The target is an mRNA interferase from Pseudomonadota.

Target sequence: MRRGEIWIGNLNPNRGSEIGKIRPVLILQADFLTDQGEPTIVVLPLSTQVRKSKEPLHVTIPARDRLRQACQVMPEQPRTLDRRRLADGPVTKLTLEEMSSVEKSFKAVTGLL

Starting binder sequence: MSEEEIARELEREFTRFVKEKGLEEDLKDRTDGIEVQLSFLIDMVEKGFSARAVERYLRKKFQ

Predicted complex (target, then binder):
């Protein structure tokens, strides 16, 4: 499990307007924390609904490898998951350009631009 | 550029951004409208505007 990989995450249960379901998630957590045995993983969920009007906030990842359809990373929906909620990965890995776009959007969401 | 000049330029850029991307209906929805503002911030920073200037413009516009 490495930063930039897409895995399948169980986001249930969710509260209020939180994103739920079992869905693709991007591993955003620093590899150092993961390697030290941090029991939780910081992730960004993906939507299977690709809407061009949501760019550049949402980042489109084309179908490739085991990702069977295009998806969009939702940087405004960060979650921290127990490692046991992550399975079936790596499905694919973001390119450096894709990851750079996600990082820029996440900085906007978190006020770090 | 003065703060007023920057604000006028950002108003022109925002109007263009909404029209060119067809975001008029998105602006009517509470959540989609907030996301349009974040998308505009990202786009303007990529074009060299300061994030603080864009945020100030958006706060005033959508207060």
């Amino acid at each position: 499990m490495r930063r930039g990989e897409i895995w399948i995450g169980n986001l249930n249960p969710n509260r209020g307007s939180e994103i739920g379901k079992i869905r693709p998630v991007l591993i955003l957590q620093a590899d150092f924390l993961t390697d030290q045995g941090e029991p939780t993983i910081v992730v960004l969920p993906l939507s299977t609904q690709v809407r061009k009007s949501k760019e550049p906030l949402h980042v489109t990842i084309p179908a490739r490898d085991r990702l069977r359809q295009a998806c969009q990373v939702m940087p405004e929906q960060p979650r921290t998951l127990d490692r046991r909620r992550l399975a079936d990965g790596p499905v694919t890995k973001l390119t450096l350009e894709e990851m750079s776009s996600v990082e820029k959007s996440f900085k906007a969401v978190t006020g770090l631009l | 550029m003065s703060e007023e000049e920057i604000a006028r330029e950002l108003e022109r850029e925002f109007t263009r951004f909404v029209k060119e991307k067809g975001l008029e209906e998105d602006l009517k929805d509470r959540t989609d409208g907030i996301e349009v503002q974040l998308s505009f911030l990202i786009d303007m920073v990529e074009k060299g505007f300061s994030a603080r200037a864009v945020e100030r413009y958006l706060r005033k516009k959508f207060q």

Every structure and binding outcome described here is computed, not measured.

## Round 1: E35H

Binder E35, in helix 3, forms a salt bridge with target K54, rests against L57 and lies near the negatively charged E76. What does E35H do?

Prediction: Predicted binding is much stronger, and this becomes the running best. H35 hydrogen-bonds to target K54 and fits against L57 and E76, while binder D26 gains a salt bridge to target R51 and a hydrogen bond to S53. Histidine probably relieves repulsion from E76 while still offering K54 a polar partner.

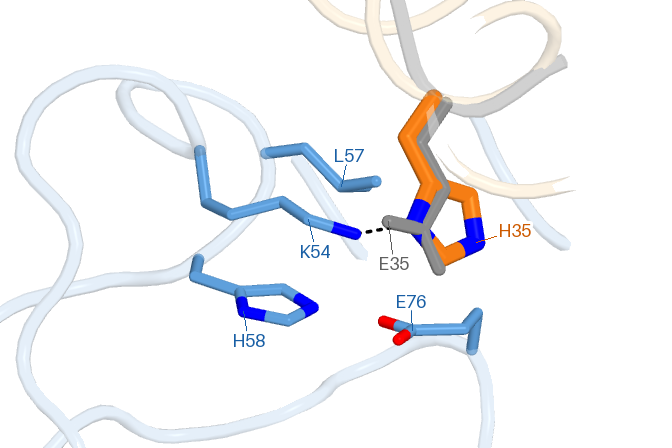
E35H, with the old side chain gray, the new one orange, and target K54, L57, H58 and E76 blue. Only one of the repeated predictions is pictured each time, with dashes for its possible hydrogen bonds; some don't hold up in repeat predictions, and the text doesn't count them.

## Round 2: D26W+D32Y+H35R

Binder D26, in helix 2, engages target R51 and S53. In helix 3, D32 forms salt bridges with target R51 and K54, and H35 meets target K54, L57 and E76. How does D26W+D32Y+H35R fare?

Prediction: It is strongly disfavored by the calculation and is dropped. No reliable binding arrangement emerges. Removing acids and adding arginine beside a positive patch plausibly spoils the charge match, though no single swap can be blamed.

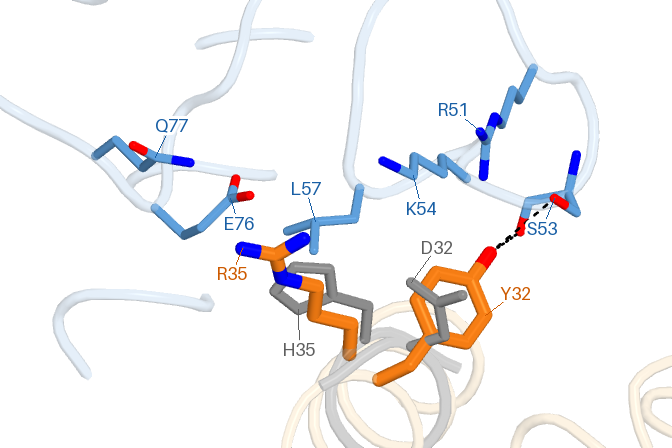
H35R and D32Y beside target R51, S53, K54, L57, E76 and Q77.

## Round 3: F17W+V45N+E46D

Binder F17, in helix 1, has no consistent target contact. In helix 3, V45 touches target L113 and E46 pairs with target K104. What follows from F17W+V45N+E46D?

Prediction: The variant comes out ahead in the prediction and becomes the running best. N45 keeps target L113 and adds contact and a hydrogen bond with K104, D46 retains the salt bridge, and W17 stays off the interface. Binder D43 now meets target P56, while binder L41 loosens from target L113. The added bond to K104 may explain the gain, but the swaps are not tested separately.

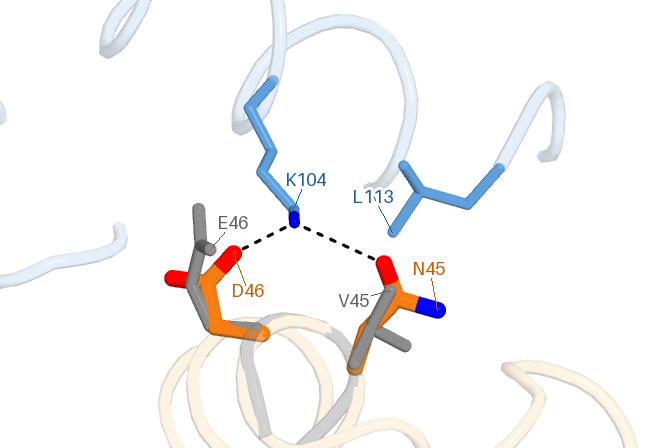
V45N and E46D beside target K104 and L113.

## Round 4: V36I

Binder V36 sits in helix 3 without a lasting target contact. Does V36I change anything?

Prediction: Predicted binding is about the same, so the running best stands. I36 grazes target S53, and binder S39 gains a hydrogen bond to the backbone of target E55, but binder D26 loses its links to target R51 and S53. These changes may offset one another, or each may matter little.

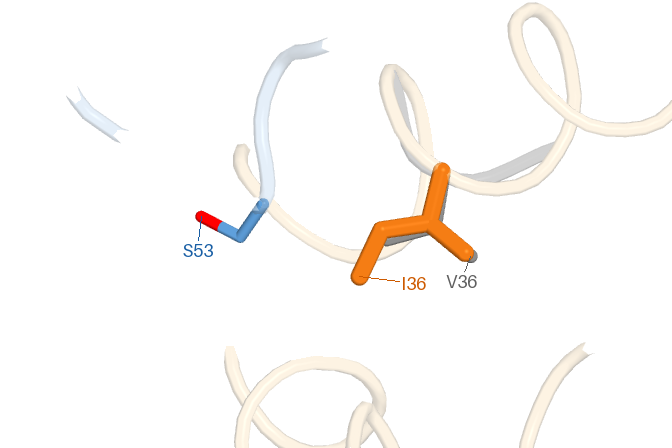
V36I beside target S53.

## Round 5: E13Y

Binder E13, in helix 1, makes no regular contact with the target. What is the effect of E13Y?

Prediction: The swap is predicted to be tolerated, with no clear benefit, and is not kept. Y13 also stays clear of the target, which probably explains why trading a charge for a ring matters so little.

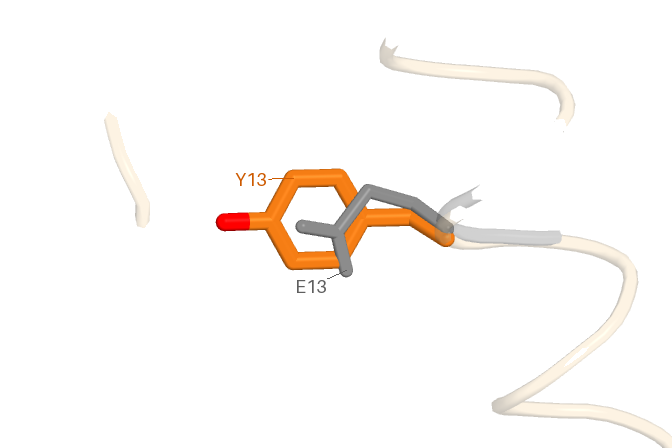
E13Y, with no target residue near enough to draw.

## Round 6: H35E

Binder H35 hydrogen-bonds to target K54 and lies against L57 and E76. What happens when H35E restores the starting residue?

Prediction: Predicted binding is weaker, and histidine stays. E35 makes a salt bridge with target K54 and touches L57, but again puts negative charge near E76. Binder D26 loses target R51 and S53, and binder D32 loses R51, although binder R52 gains a hydrogen bond to the backbone of target L113. The repulsion seems to outweigh the restored salt bridge.

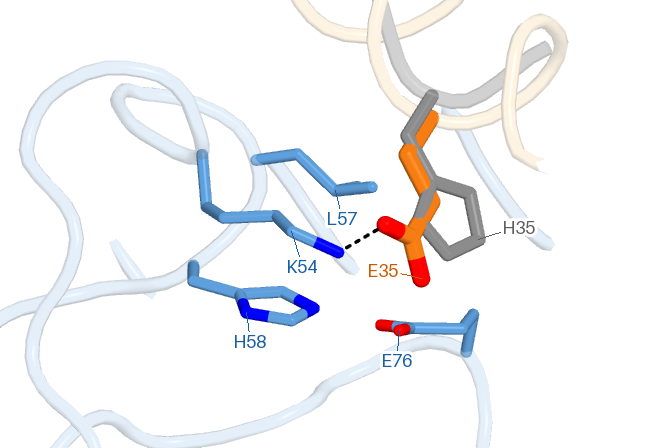
H35E among target K54, L57, H58 and E76.

## Round 7: L41V+I42M+A51G

In binder helix 3, L41 brushes target A108 and L113, while I42 nestles among target P56, L57, K104, S105 and A108. Binder A51, in helix 4, rests on target L113. How does L41V+I42M+A51G compare?

Prediction: It comes out far behind in the prediction and is discarded. M42 reaches the same neighbors, but V41 and G51 only skim target L113. Binder D43 slips off target P56, and binder D46 sits less closely against target K104. Poorer nonpolar packing and glycine's tendency to loosen helices could both contribute.

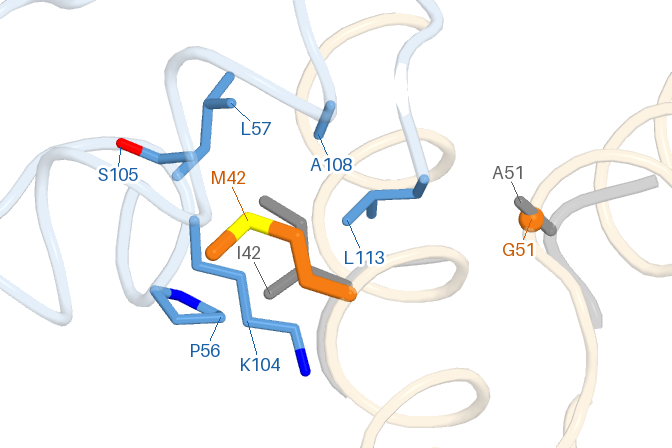
I42M and A51G with target P56, L57, K104, S105, A108 and L113.

## Round 8: L23Y+D26N+D46E

In binder helix 2, L23 touches target S53, and D26 bonds with target R51 and S53. Binder D46 pairs with target K104. Where does L23Y+D26N+D46E land?

Prediction: It comes out about level in the prediction, leaving the running best unchanged. Y23 lies against target K52 and S53 and hydrogen-bonds to the backbone of K52 and E55. N26 keeps target S53 but loses the R51 salt bridge, and E46 still pairs with target K104. Binder H35 settles against target K54, and binder S39 bonds to the backbone of target E55. New hydrogen bonds may yield little because they replace bonds to water.

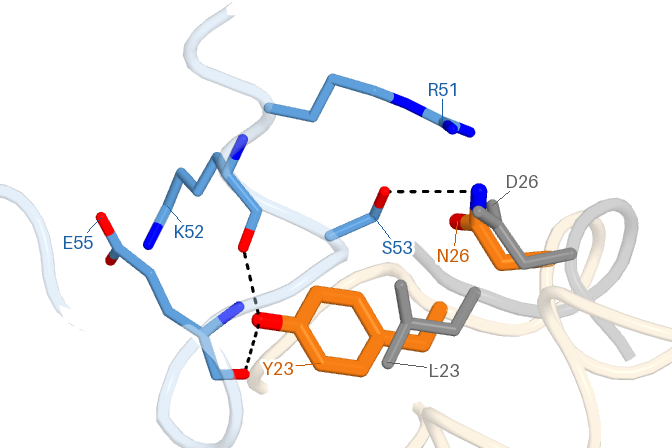
L23Y and D26N near target R51, K52, S53 and E55.

## Round 9: H35K+S39N+L41F

Binder S39, in helix 3, sits against target P56 and hydrogen-bonds to the backbone of L57. Binder H35 meets target K54, L57 and E76, and binder L41 grazes target A108 and L113. What does H35K+S39N+L41F do?

Prediction: The combination is predicted to be severely damaging and is not kept. The binder cannot be placed with any certainty. Lysine may be repelled by target K54, and the larger residues may crowd the interface, but these effects cannot be separated.

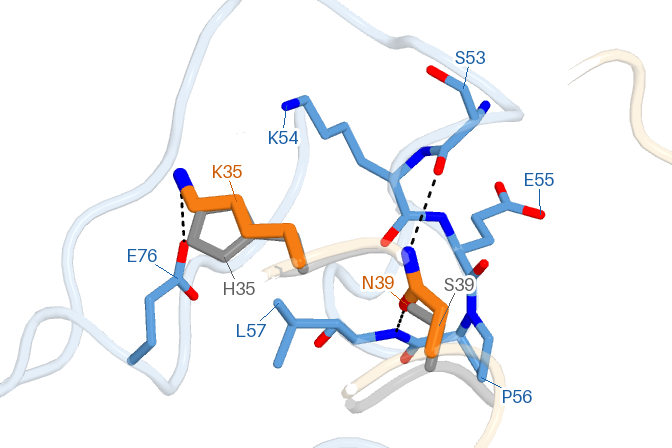
S39N and H35K with target S53, K54, E55, P56, L57 and E76.

## Round 10: S39V

The small side chain of binder S39 lies against the target loop at P56 and L57. What about S39V alone?

Prediction: Valine is disfavored by the calculation, so serine remains. V39 touches target K54 and E55 instead, and the hydrogen bond to L57 is gone. Binder D43 and D46 also lose close contact with target P56 and K104, respectively. A branched, nonpolar side chain probably fits this backbone less well than a small hydroxyl-bearing one.

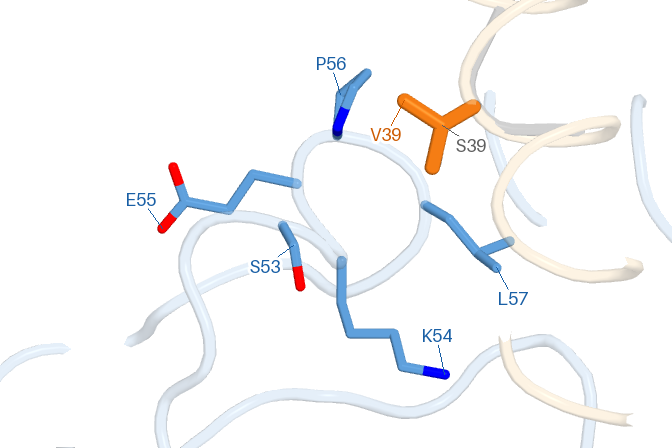
S39V beside target S53, K54, E55, P56 and L57.

## Round 11: N45D

Binder N45 hydrogen-bonds to target K104 and rests against both K104 and L113. How does N45D affect the complex?

Prediction: Predicted binding is essentially unchanged, and N45 is retained. D45 keeps the same neighbors and forms a salt bridge with target K104. Since binder D46 already pairs with that lysine, another acid may have little to add.

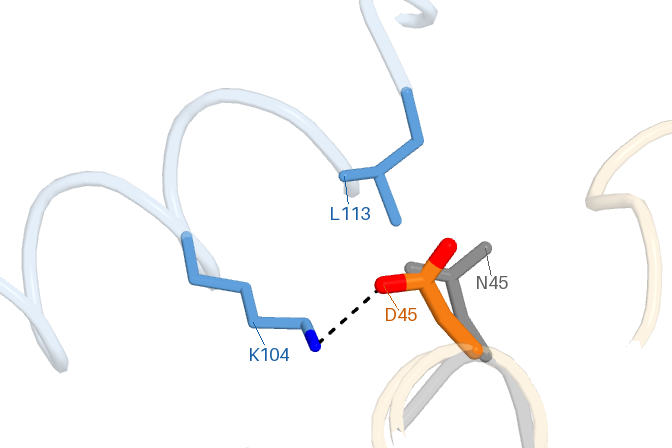
N45D next to target K104 and L113.

## Round 12: D43I

Binder D43, in helix 3, leans on target P56. What comes of D43I?

Prediction: The swap is predicted to be advantageous and joins the running best. I43 touches the same proline, while binder D46 loses some close contact with target K104 but keeps its salt bridge. The likely reason is that proline's hydrocarbon ring suits a nonpolar neighbor better than a charged one that prefers water.

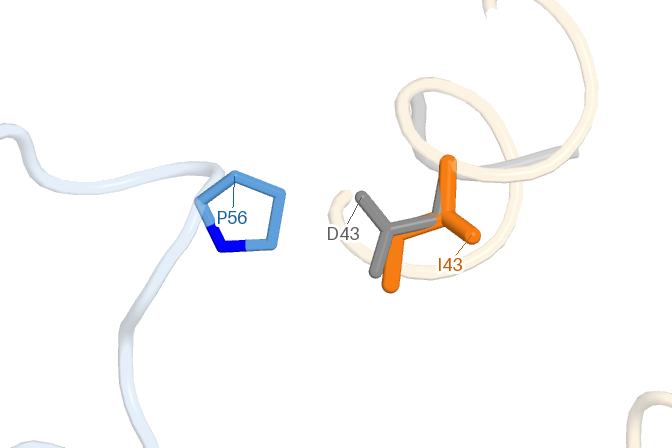
D43I next to target P56.

## Round 13: D26F+H35N+L38D

Binder D26 bonds with target R51 and S53, and binder H35 meets target K54, L57 and E76. Binder L38, in helix 3, also lies against L57. How does D26F+H35N+L38D fare?

Prediction: Predicted binding is far weaker, and the running best holds. No dependable model of the complex results. Putting a charge against target L57 while removing a partner for R51 is a plausible cause, though each swap's share is unknown.

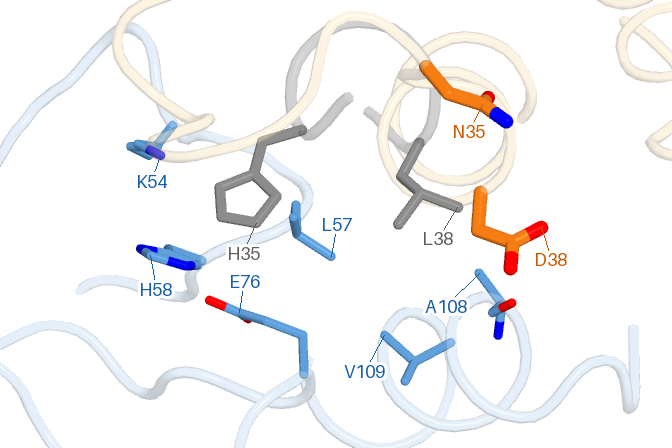
H35N and L38D overlaid on the earlier design's pose, with target K54, L57, H58, E76, A108 and V109.

## Round 14: L23F+D32P+I42M

Binder L23 touches target S53, binder D32 pairs with target R51 and K54, and binder I42 sits among target P56, L57, S105 and A108. What is the result of L23F+D32P+I42M?

Prediction: These swaps are predicted to destabilize the complex greatly, and none is kept. F23 and M42 retain the old neighbors, with M42 also reaching target K104, but P32 makes no lasting contact. Binder D26 loses target R51 and S53, and binder H35 loses target E76. The lost salt bridges are a likely factor, although flexible methionine could also carry a cost.

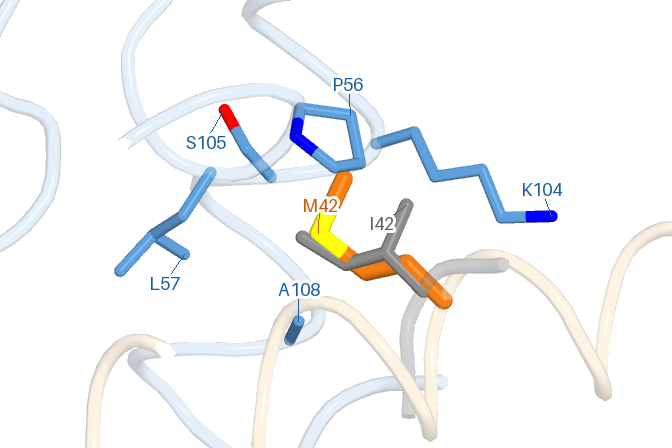
I42M among target P56, L57, K104, S105 and A108.

## Round 15: L38M+I42H+N45Y

Binder L38 rests on target L57, binder I42 on target P56, L57, S105 and A108, and binder N45 on target K104 and L113. What does L38M+I42H+N45Y bring?

Prediction: The calculation heavily disfavors it, so it is set aside. M38 adds target A108 and V109. H42 touches target P56, S101 and K104 and hydrogen-bonds to S105, but leaves L57 and A108. Y45 keeps its neighbors without the hydrogen bond to target K104. Binder S39 and L41 gain contacts too, so a shortage of contacts does not explain the result. A polar ring at a largely nonpolar site may be part of the cause.

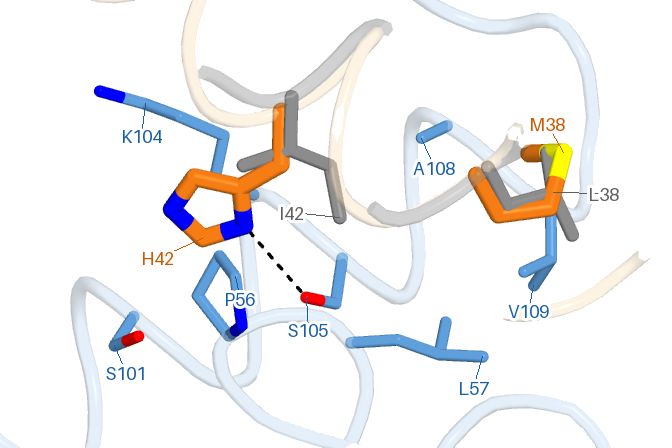
I42H and L38M with target P56, L57, S101, K104, S105, A108 and V109.

## Round 16: S39W

Binder S39 touches target P56 and bonds to the backbone of L57. What happens with S39W?

Prediction: Tryptophan is predicted to be highly damaging, and serine stays. The calculation finds no trustworthy placement for the binder. Together with S39V, this suggests that there is little room beside the loop and that serine's hydrogen bond is useful.

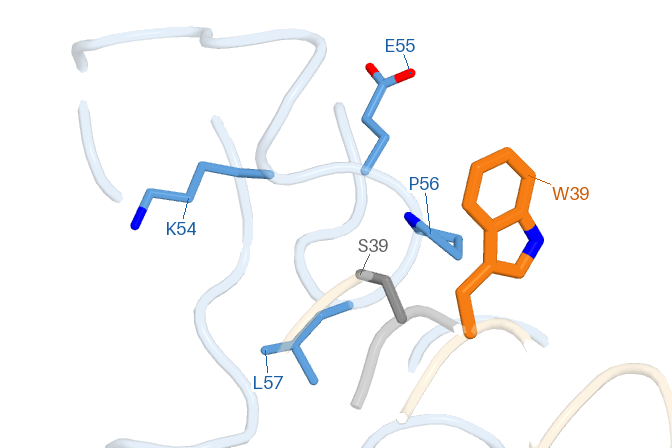
S39W beside target K54, E55, P56 and L57.

## Round 17: D32Q

Binder D32 forms salt bridges with target R51 and K54. How does D32Q compare?

Prediction: It comes out behind in the prediction, so D32 remains. Q32 offers only a hydrogen bond to target K54, and binder D26 loses its salt bridge with target R51. This positive patch appears to prefer a full negative charge to a neutral amide at position 32.

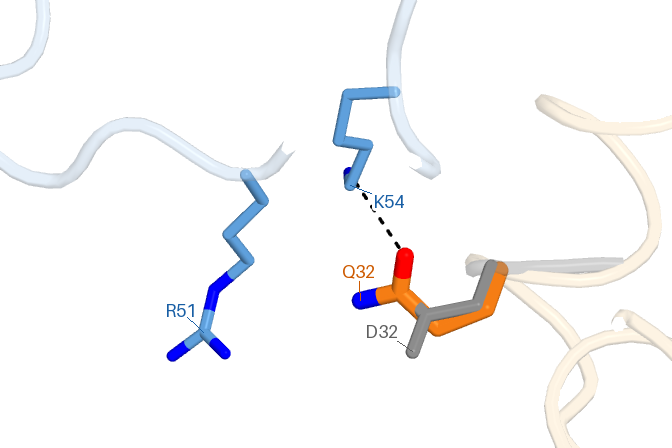
D32Q near target R51 and K54.

## Round 18: H35E

Binder H35 still hydrogen-bonds to target K54 and contacts L57 and E76. What does H35E do now that the binder carries I43?

Prediction: Once again predicted binding is weaker, and H35 is kept. E35 pairs with target K54 and touches L57 but sits close to E76. This time no contacts change elsewhere, which strengthens the case for local charge repulsion.

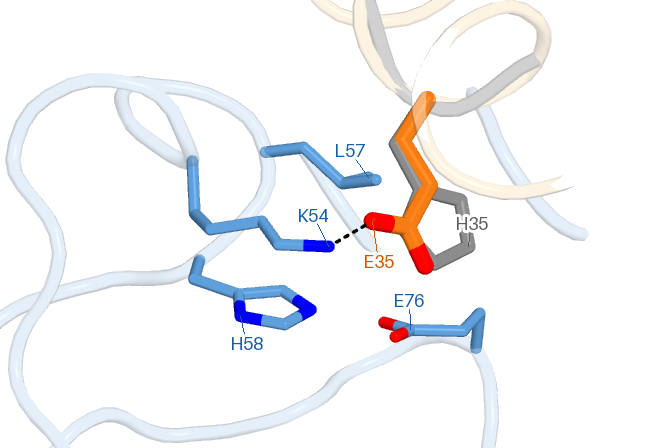
H35E with target K54, L57, H58 and E76.

## What the predictions favor

The overall best design comes from round 12 and carries F17W+E35H+D43I+V45N+E46D. Its predicted binding is much stronger than the starting design's, and its interface is modelled with confidence.

Final binder sequence: MSEEEIARELEREFTRWVKEKGLEEDLKDRTDGIHVQLSFLIIMNDKGFSARAVERYLRKKFQ

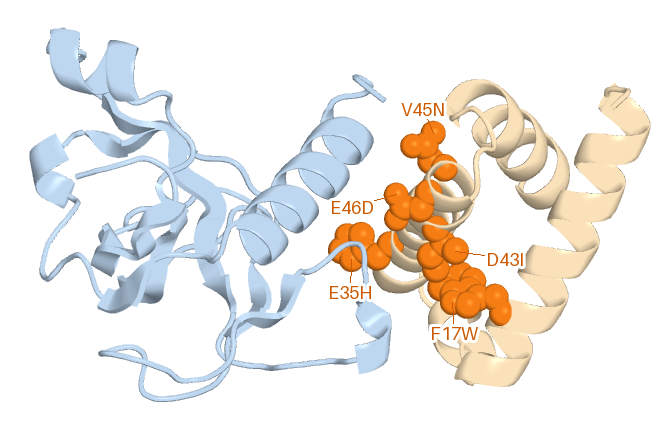
The whole final complex, with the target pale blue, the binder pale orange and side chains that differ from the start as orange spheres.

Binder helix 3 carries most of the interface, supported by L23 and D26 in helix 2 and A51 in helix 4. The predictions favor an acid at binder position 32, facing target R51 and K54, and histidine at 35, where it can bond to target K54 without repelling E76. At 39 they favor a small serine that reaches the backbone of target L57.

Around target P56 and L57, the favored design presents nonpolar L38, I42 and I43, although only I43 is supported by a swap made alone. Target K104 is met by polar or acidic binder residues: asparagine and aspartate do about equally well at 45, and either acid appears acceptable at 46.

The predictions argue against glutamate at binder position 35, loss of the charge at 32, and branched or bulky side chains at 39. Less certainly, because the swaps come in groups, they also disfavor a charge at 38, methionine or histidine at 42, and smaller residues at 41 and 51 beside target L113.